The binder covers a long helical face of the target, a DUF306 domain-containing protein from Samistivirus. This surface runs from a hydrophobic patch around a tryptophan, past a polar stretch bearing an arginine and a glutamine, to a region with exposed aromatic side chains. The binder is a 63-residue minibinder that lays two helices along it. All structures shown here are computed, and every gain, loss or tie in binding is likewise an estimate rather than a measurement.

Target sequence: MDRISKTQLVGMVNRYIRAWENQGVSLTVKLQEGSRNMGVAYTLRMPDGSNAPGTTDGFLGWTRREAWDTLGSISRTLEDLSHMRTLQAESEAVYFKNDDGSVVGFEV

Starting binder sequence: MSEKEKIERLIEFNKFFARVLEIIIETLDPEDPKQRKNWEKNKKQKEKSEKLIKKLEEALKKL

Structure prediction before any mutation:
């Protein structure tokens, strides 16, 4: 998708909220489009002014595309936690040795 | 992919996963009974990734 509408961006904010709700965290966030030193910036903050969890200083990006990508990345990371736990278990298997002392490896 | 590259990628993954888990731990409230189990689960997994990074770095030195 080459252009992100405001409606699509709001939809991704909702996905972000749901991803946190699945972790047991109920969030209220505000998406802001504002000027920063003659540039447009997209930020996500809590009502008390604190930064939305998972963002760097509340910053999402300089464009709607960047903001959409940032929100999507955070959302997908939270949605994929079970897969990441599986990859962690694979890291442990790197140290498993056969009876002859050789190491059992993973195929990538 | 070489054994060295495989170990390096696992180190990078575990560093990333530890950072993700830290964000989740910081966002969850351990005093809320509904969140306590998830908080404990993520904390244990972060500690596991930190230990794995050390073991993987030791394995890398032996290559």
């Amino acid at each position: 998708m080459d252009r992100i509408s405001k409606t699509q961006l709001v939809g991704m904010v909702n996905r972000y909220i749901r991803a946190w709700e699945n972790q047991g965290v109920s969030l209220t966030v505000k998406l802001q489009e504002g000027s920063r030193n003659m540039g447009v910036a997209y930020t996500l903050r809590m009502p008390d002014g604190s930064n939305a969890p998972g963002t760097t200083d509340g910053f999402l990006g300089w464009t709607r595309r960047e903001a959409w990508d940032t929100l999507g990345s955070i959302s997908r990371t939270l949605e994929d936690l079970s897969h990441m736990r599986t990859l962690q278990a694979e890291s442990e298997a790197v140290y498993f040795k056969n009876d002859d002392g050789s190491v059992v490896g993973f195929e990538v | 992919m070489s054994e060295k590259e495989k170990i390096e990628r696992l180190i990078e993954f575990n560093k990333f996963f530890a950072r993700v888990l830290e964000i989740i731990i910081e966002t969850l409230d351990p005093e809320d009974p509904k969140q306590r189990k998830n908080w404990e689960k993520n904390k244990k997994q972060k500690e596991k990734s930190e230990k794995l990074i050390k073991k993987l770095e030791e394995a890398l030195k032996k290559l």

The binder's first helix supplies mainly hydrophobic contacts and its second mainly polar ones. Each mutant is made from, and compared with, the best design so far, called the template. Substitutions are always in the binder.

Versus the starting template, the mutant combining Phe13→Leu, Lys41→Arg, Lys48→Gln and Lys55→Arg is predicted to bind far worse. In the first helix, Phe13 rests against target Met84, Leu87 and Gln88, whereas the smaller leucine only grazes Met84 and Leu87. In the second, Gln48 gives up the salt bridge to target Glu92, Arg41 keeps a positive charge beside target Arg85, and Arg55 meets target Phe96 instead of Tyr95. The binder also shifts, and no single substitution can be blamed.

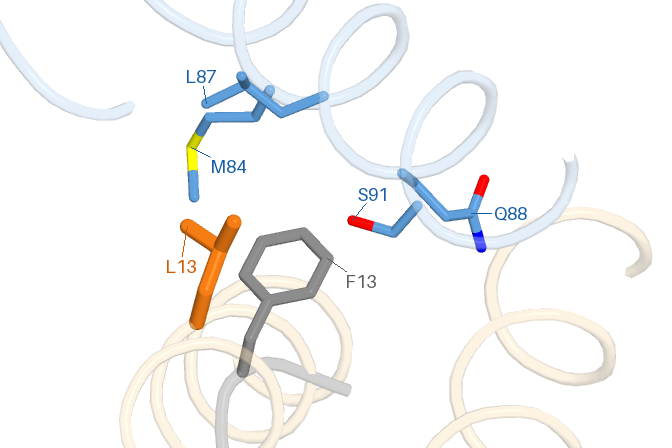
Phe13→Leu beside target Met84, Leu87, Gln88 and Ser91, with the old side chain gray, the new one orange and target residues blue. The close-ups each come from a single predicted structure, whose polar contacts are dashed; some don't hold up in repeat predictions, and the text doesn't count them.

The Lys48→Tyr, Ser49→Gln mutant is set against the template, and its predicted binding is far inferior. In the template, Lys48 pairs with target Glu92 and Ser49 hydrogen-bonds to target Gln88. The mutant has no reliable placement on the target, so its contacts are unknown; lost charge pairing and added bulk are both plausible causes.

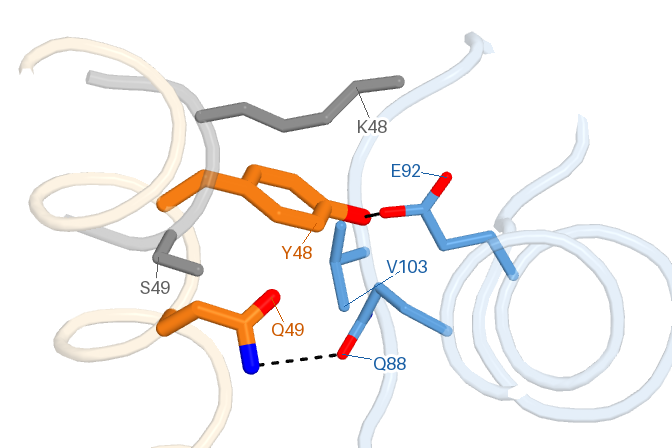
Lys48→Tyr and Ser49→Gln near target Gln88 and Glu92.

For Met1→Phe, Leu28→Phe, Ser49→Phe and Leu56→Arg together, the predicted advantage lies heavily with the template. Met1 has no steady contact to lose, but Leu28, in the connecting loop, touches target Val25, and Leu56 touches target Val94. The substitutions add bulk at positions 28 and 49 and charge at a hydrophobic contact, and no dependable complex emerges.

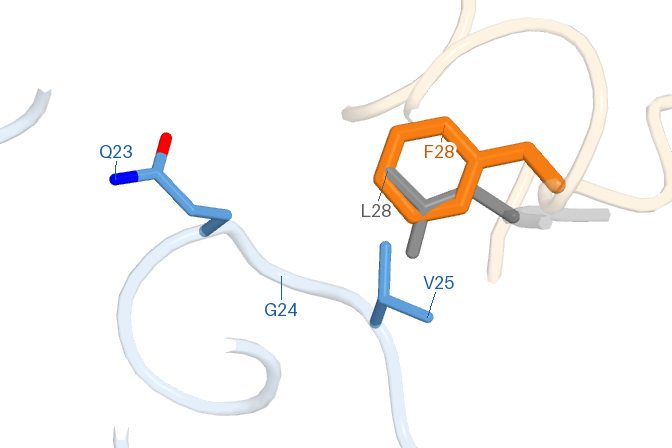
Leu28→Phe beside target Gln23, Gly24 and Val25.

If Phe13→Gln and Phe17→Leu are applied, binding is expected to fall steeply. These phenylalanines sit one turn apart and together cover target Met84, Leu87, Gln88 and part of Arg85. Making one polar and the other smaller probably strips too much nonpolar surface from the middle of the interface, and the binder's position becomes uncertain.

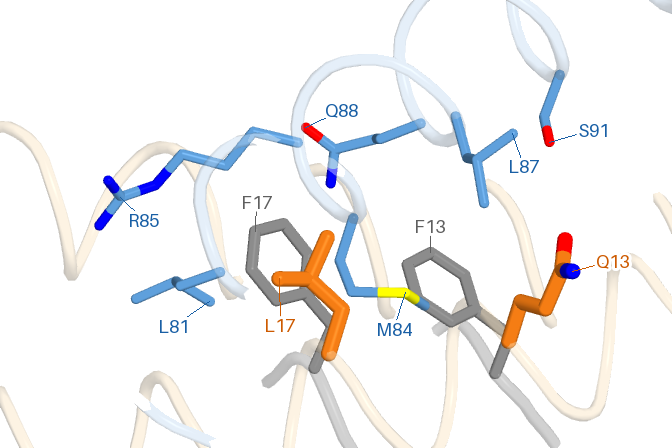
Phe13→Gln and Phe17→Leu opposite target Met84, Arg85, Leu87 and Gln88.

According to the structural model, Ser49→Arg greatly decreases binding. This substitution alone is enough to leave the binder without a well-defined placement. Serine is short enough to hydrogen-bond to target Gln88 at close range, and a long, charged arginine probably cannot fit the same space.

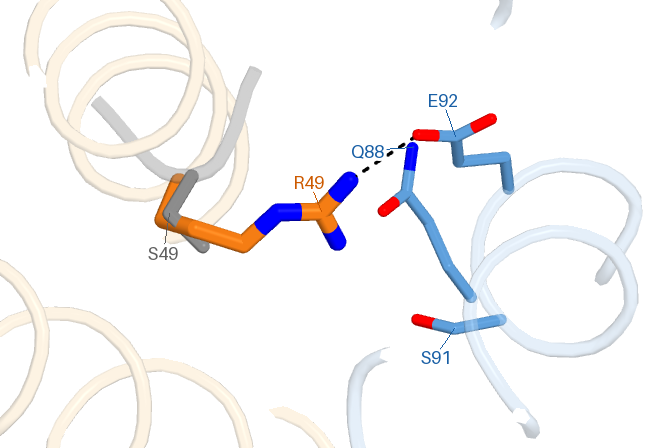
Ser49→Arg near target Gln88, Ser91 and Glu92.

Relative to the template, the mutant with Phe13→His, Asn38→Gln, Asn42→Tyr and Lys48→Asn is predicted to bind much more weakly. In the template, Asn38 hydrogen-bonds to the backbone of target Gln23, and Asn42 to target Arg85. The mutant alters both, puts a more polar ring at position 13 and removes the charge facing target Glu92. It yields no trustworthy structure from which to separate these effects.

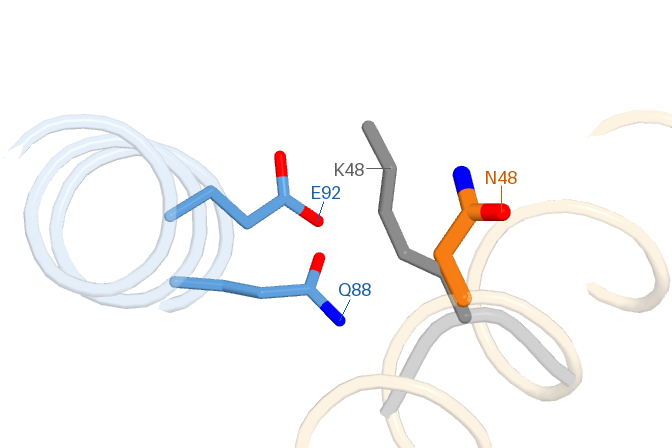
Lys48→Asn near target Gln88 and Glu92.

When Ile24→Tyr, Asn38→His, Lys48→Leu and Lys55→Tyr are tested together, modelled binding proves far inferior. Ile24, in the first helix, nestles among target Trp20, Leu78 and Leu81, where a larger ring with a hydroxyl may fit poorly. That remains a guess, since the other substitutions also alter interface residues and the mutant cannot be placed with confidence.

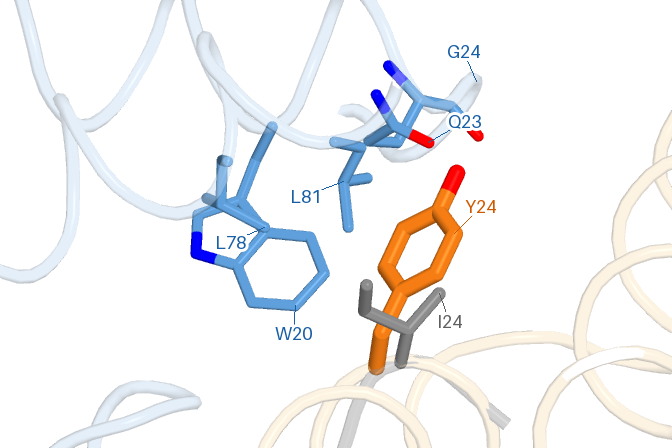
Ile24→Tyr among target Trp20, Leu78 and Leu81, with the mutant laid onto the template's pose.

With Lys6→Phe and Phe13→Met, the predicted advantage goes to the template. Lys6 only brushes target Phe106, and Phe6 finds no steady partner. Met13 retains target Leu87 but loses Met84 and Gln88, suggesting that a flexible chain covers this site less well than a flat ring, although the two substitutions are not tested separately.

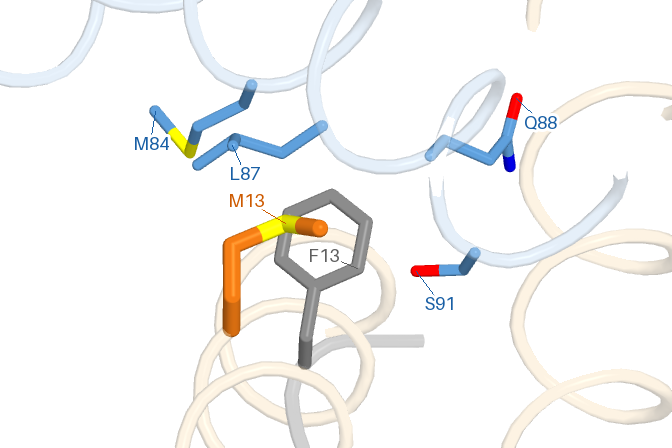
Phe13→Met beside target Met84, Leu87 and Gln88.

If Asn14→Phe is introduced in the first helix, binding is expected to stay about level. A hydrogen bond to target Ser91 gives way to packing against Gln88 and Ser91. The binder shifts, gaining contacts with target Tyr95 and Phe96 while Phe13, Lys48 and Ser49 lose theirs with Gln88. Gains and losses appear to cancel, and the template is retained.

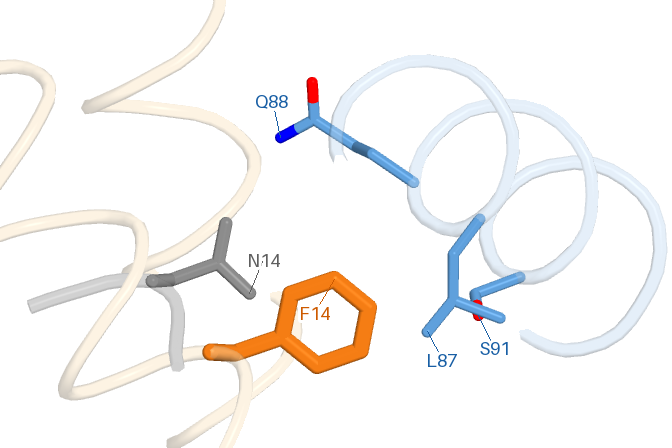
Asn14→Phe beside target Leu87, Gln88 and Ser91.

The model indicates that Lys48→Asn with Ser49→Leu sharply reduces binding, with no settled placement. Neither new side chain can reproduce the old bond, to target Glu92 or Gln88 respectively. Because the Asn14→Phe mutant loses the Ser49 hydrogen bond at no net cost, the trouble common to glutamine, phenylalanine, arginine and leucine at position 49 is more likely their size.

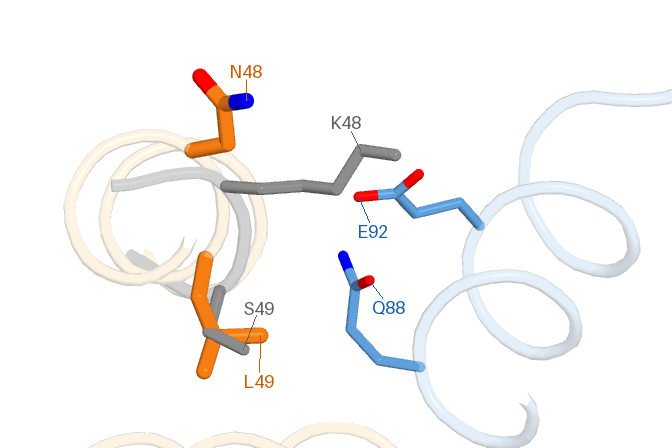
Lys48→Asn and Ser49→Leu near target Gln88 and Glu92.

Compared with the template, Lys55→Arg alone is predicted to bind better. Late in the second helix, the lysine lies against target Tyr95, whereas arginine lies against Phe96. Its flat guanidinium group is well suited to an aromatic ring, which may explain the gain. Any such benefit was evidently outweighed in the first mutant. Arg55 is carried into the new template.

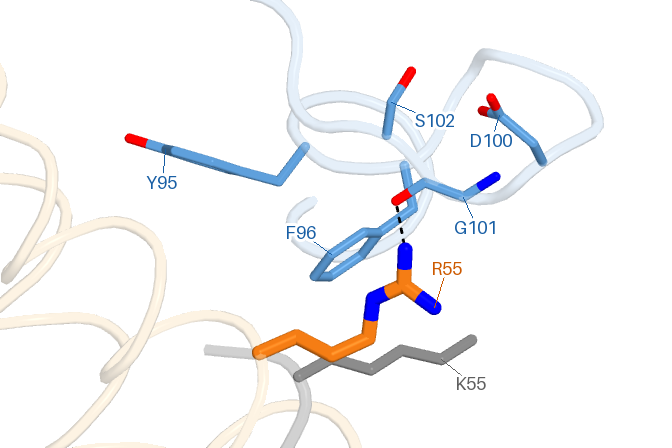
Lys55→Arg beside target Tyr95 and Phe96.

Set against this template, the Lys6→Leu mutant is about indistinguishable in predicted binding. Lysine skims target Tyr95 and Phe106, while leucine packs against Val103 and Phe106, and binder Glu3 also reaches Val103. The added contacts bring no evident benefit, perhaps because they lie at the rim of the interface. Lys6 stays.

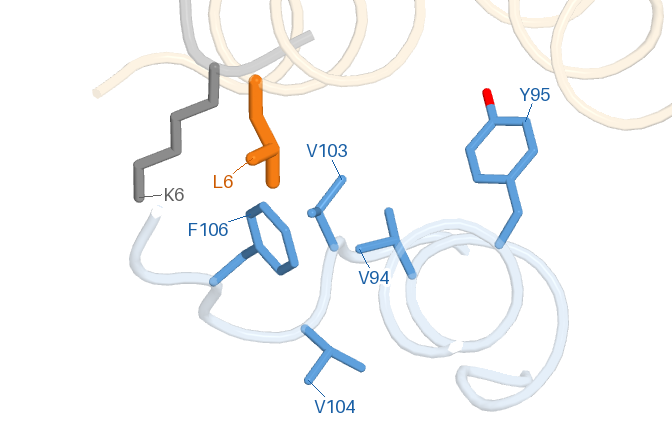
Lys6→Leu near target Tyr95, Val103 and Phe106.

Arg55→Tyr against the template is a predicted tie. Both side chains rest on target Phe96, so an aromatic ring seems able to stand in for the guanidinium group, and a positive charge appears unnecessary. The template keeps Arg55.

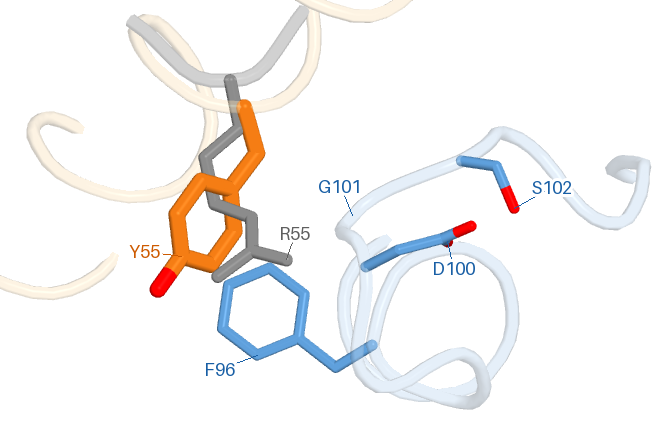
Arg55→Tyr beside target Phe96.

If Ile23→Leu and Gln45→Asp are applied, binding is expected to rise. In the first helix, Leu23 keeps the contact with target Trp20 and extends it to Pro53 and Gly54. In the second, Asp45 replaces a neutral hydrogen bond to target Arg85 with a salt bridge and preserves the backbone hydrogen bond to Gln88. Its negative charge may also ease the repulsion between binder Lys41 and that arginine. Either substitution could account for the gain, and both enter the template.

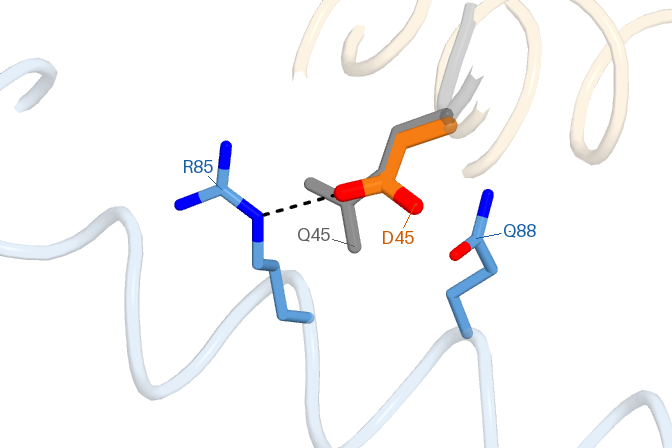
Gln45→Asp beside target Arg85 and Gln88.

According to the model, Glu3→Pro, Leu10→Pro, Ile24→Arg and Asn38→Tyr together greatly decrease binding, leaving no credible complex. Glu3 and Asn38 touch the target only lightly in the template, but Leu10 lies against target Ser91 and Tyr95. Proline there would be likely to disrupt the first helix, while Arg24 would bring a charge into the hydrophobic patch of target Trp20, Leu78 and Leu81.

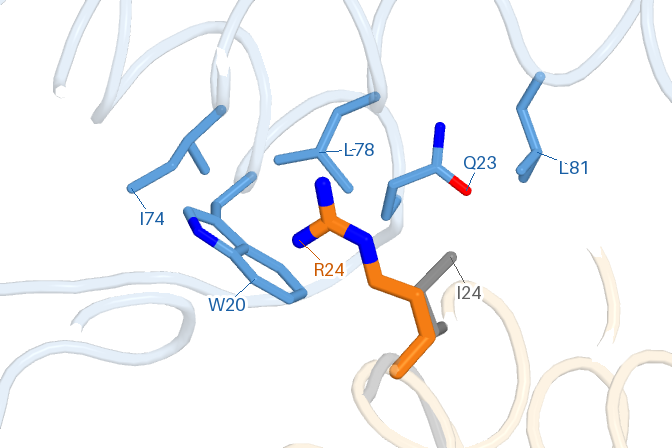
Ile24→Arg among target Trp20, Leu78 and Leu81, with the mutant laid onto the template's pose.

Versus the template, the mutant carrying Phe17→Leu, Asn38→Asp, Leu56→Phe and Ala59→Glu is predicted to bind better. At the end of the second helix, Phe56 adds target Phe96 to its Tyr95 contact, and Glu59 reaches target Phe96 and Val103, where alanine had no steady contact. Leu17 keeps target Met84 and Gln88 but releases Leu81 and Arg85, while binder Val20 picks up Leu81. Asp38 remains marginal. Fuller coverage of the aromatic region is a plausible, though not isolated, source of the gain, and all four substitutions are carried forward. The tolerance of Leu17 here suggests that its earlier partner, Phe13→Gln, was the more damaging change.

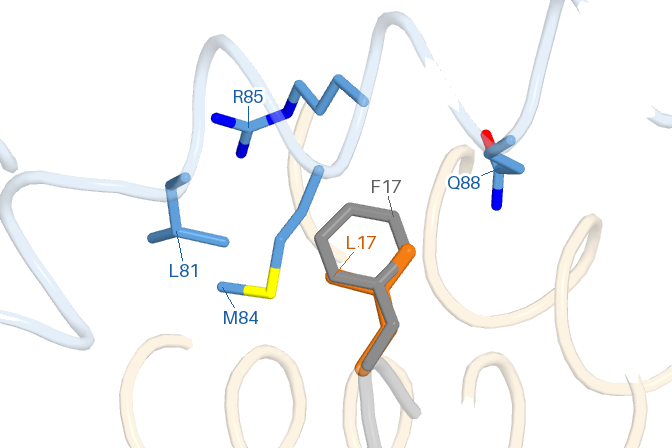
Phe17→Leu opposite target Leu81, Met84, Arg85 and Gln88.

The Arg55→Asn mutant is weighed against the updated template, and its predicted binding is about the same. The shorter, neutral amide still touches target Phe96. Arginine, tyrosine and asparagine all have a planar end group, which may matter more here than length or charge. Arg55 is retained.

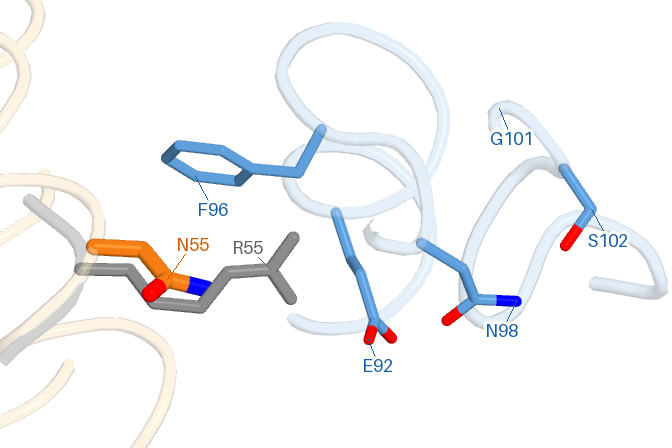
Arg55→Asn near target Glu92, Phe96 and Asn98.

For Phe16→Asn, Lys48→Met, Arg55→Asp and Glu59→Asp, the predicted advantage is strongly with the template. Phe16, in the first helix, covers target Thr77 and Met84, whereas asparagine hardly reaches Met84. Met48 touches target Glu92 as well as Gln88. Both aspartates leave target Phe96 for Tyr95, Asp59 by a hydrogen bond, and binder Glu3 and Leu10 lose their hold on that tyrosine. Lost nonpolar packing and extra negative charge near the target's acidic residues may both contribute.

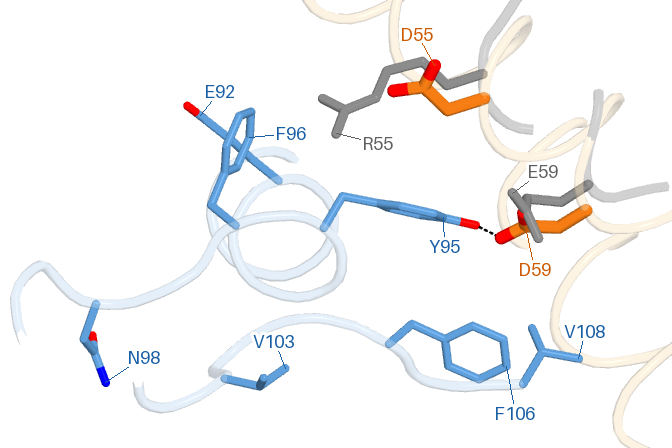
Arg55→Asp and Glu59→Asp near target Glu92, Tyr95, Phe96 and Val103.

The best design overall carries Phe17→Leu, Ile23→Leu, Asn38→Asp, Gln45→Asp, Lys55→Arg, Leu56→Phe and Ala59→Glu. Its interface is modelled with confidence, and it is predicted to bind far better than the starting design.

Final binder sequence: MSEKEKIERLIEFNKFLARVLELIIETLDPEDPKQRKDWEKNKKDKEKSEKLIKRFEEELKKL

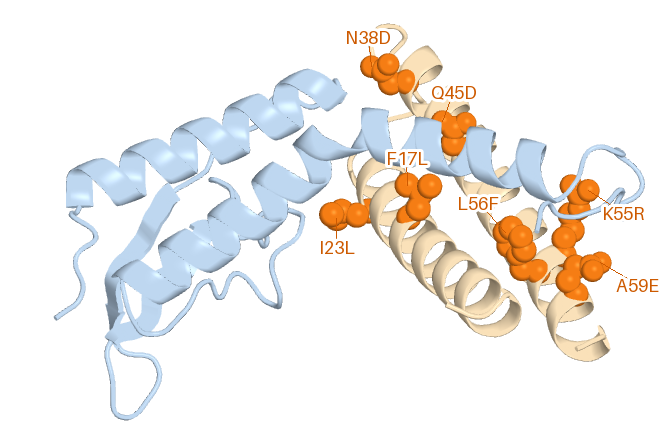
The whole final complex, with the target pale blue, the binder pale orange and side chains that differ from the start shown as orange spheres.

Against this target, the predictions favor a largely nonpolar first helix. Binder Leu23 and Ile24, supported by Val20, Thr27 and Leu28, cover the patch around target Trp20, Val25 and Leu81. Phenylalanines at binder positions 13 and 16 cover target Met84 and its neighbors, while leucine suffices at 17. On the second helix, the predictions favor short polar residues: Asn42 and an acidic Asp45 facing target Arg85, and a small Ser49 facing Gln88. At the far end, they favor enclosing target Tyr95 and Phe96 with Leu10, Leu52, an aromatic Phe56, a long Glu59 and arginine at 55, where tyrosine or asparagine does about as well.

The clearest thing to avoid is a large side chain at binder position 49. Replacing Phe13 or Lys48, placing tyrosine or arginine at 24, putting proline in the first helix, and combining a polar residue at 16 with aspartates at 55 and 59 all accompany predicted losses, though only in mutants with several substitutions. Extra hydrophobic contact from position 6 or 14 brings no predicted gain.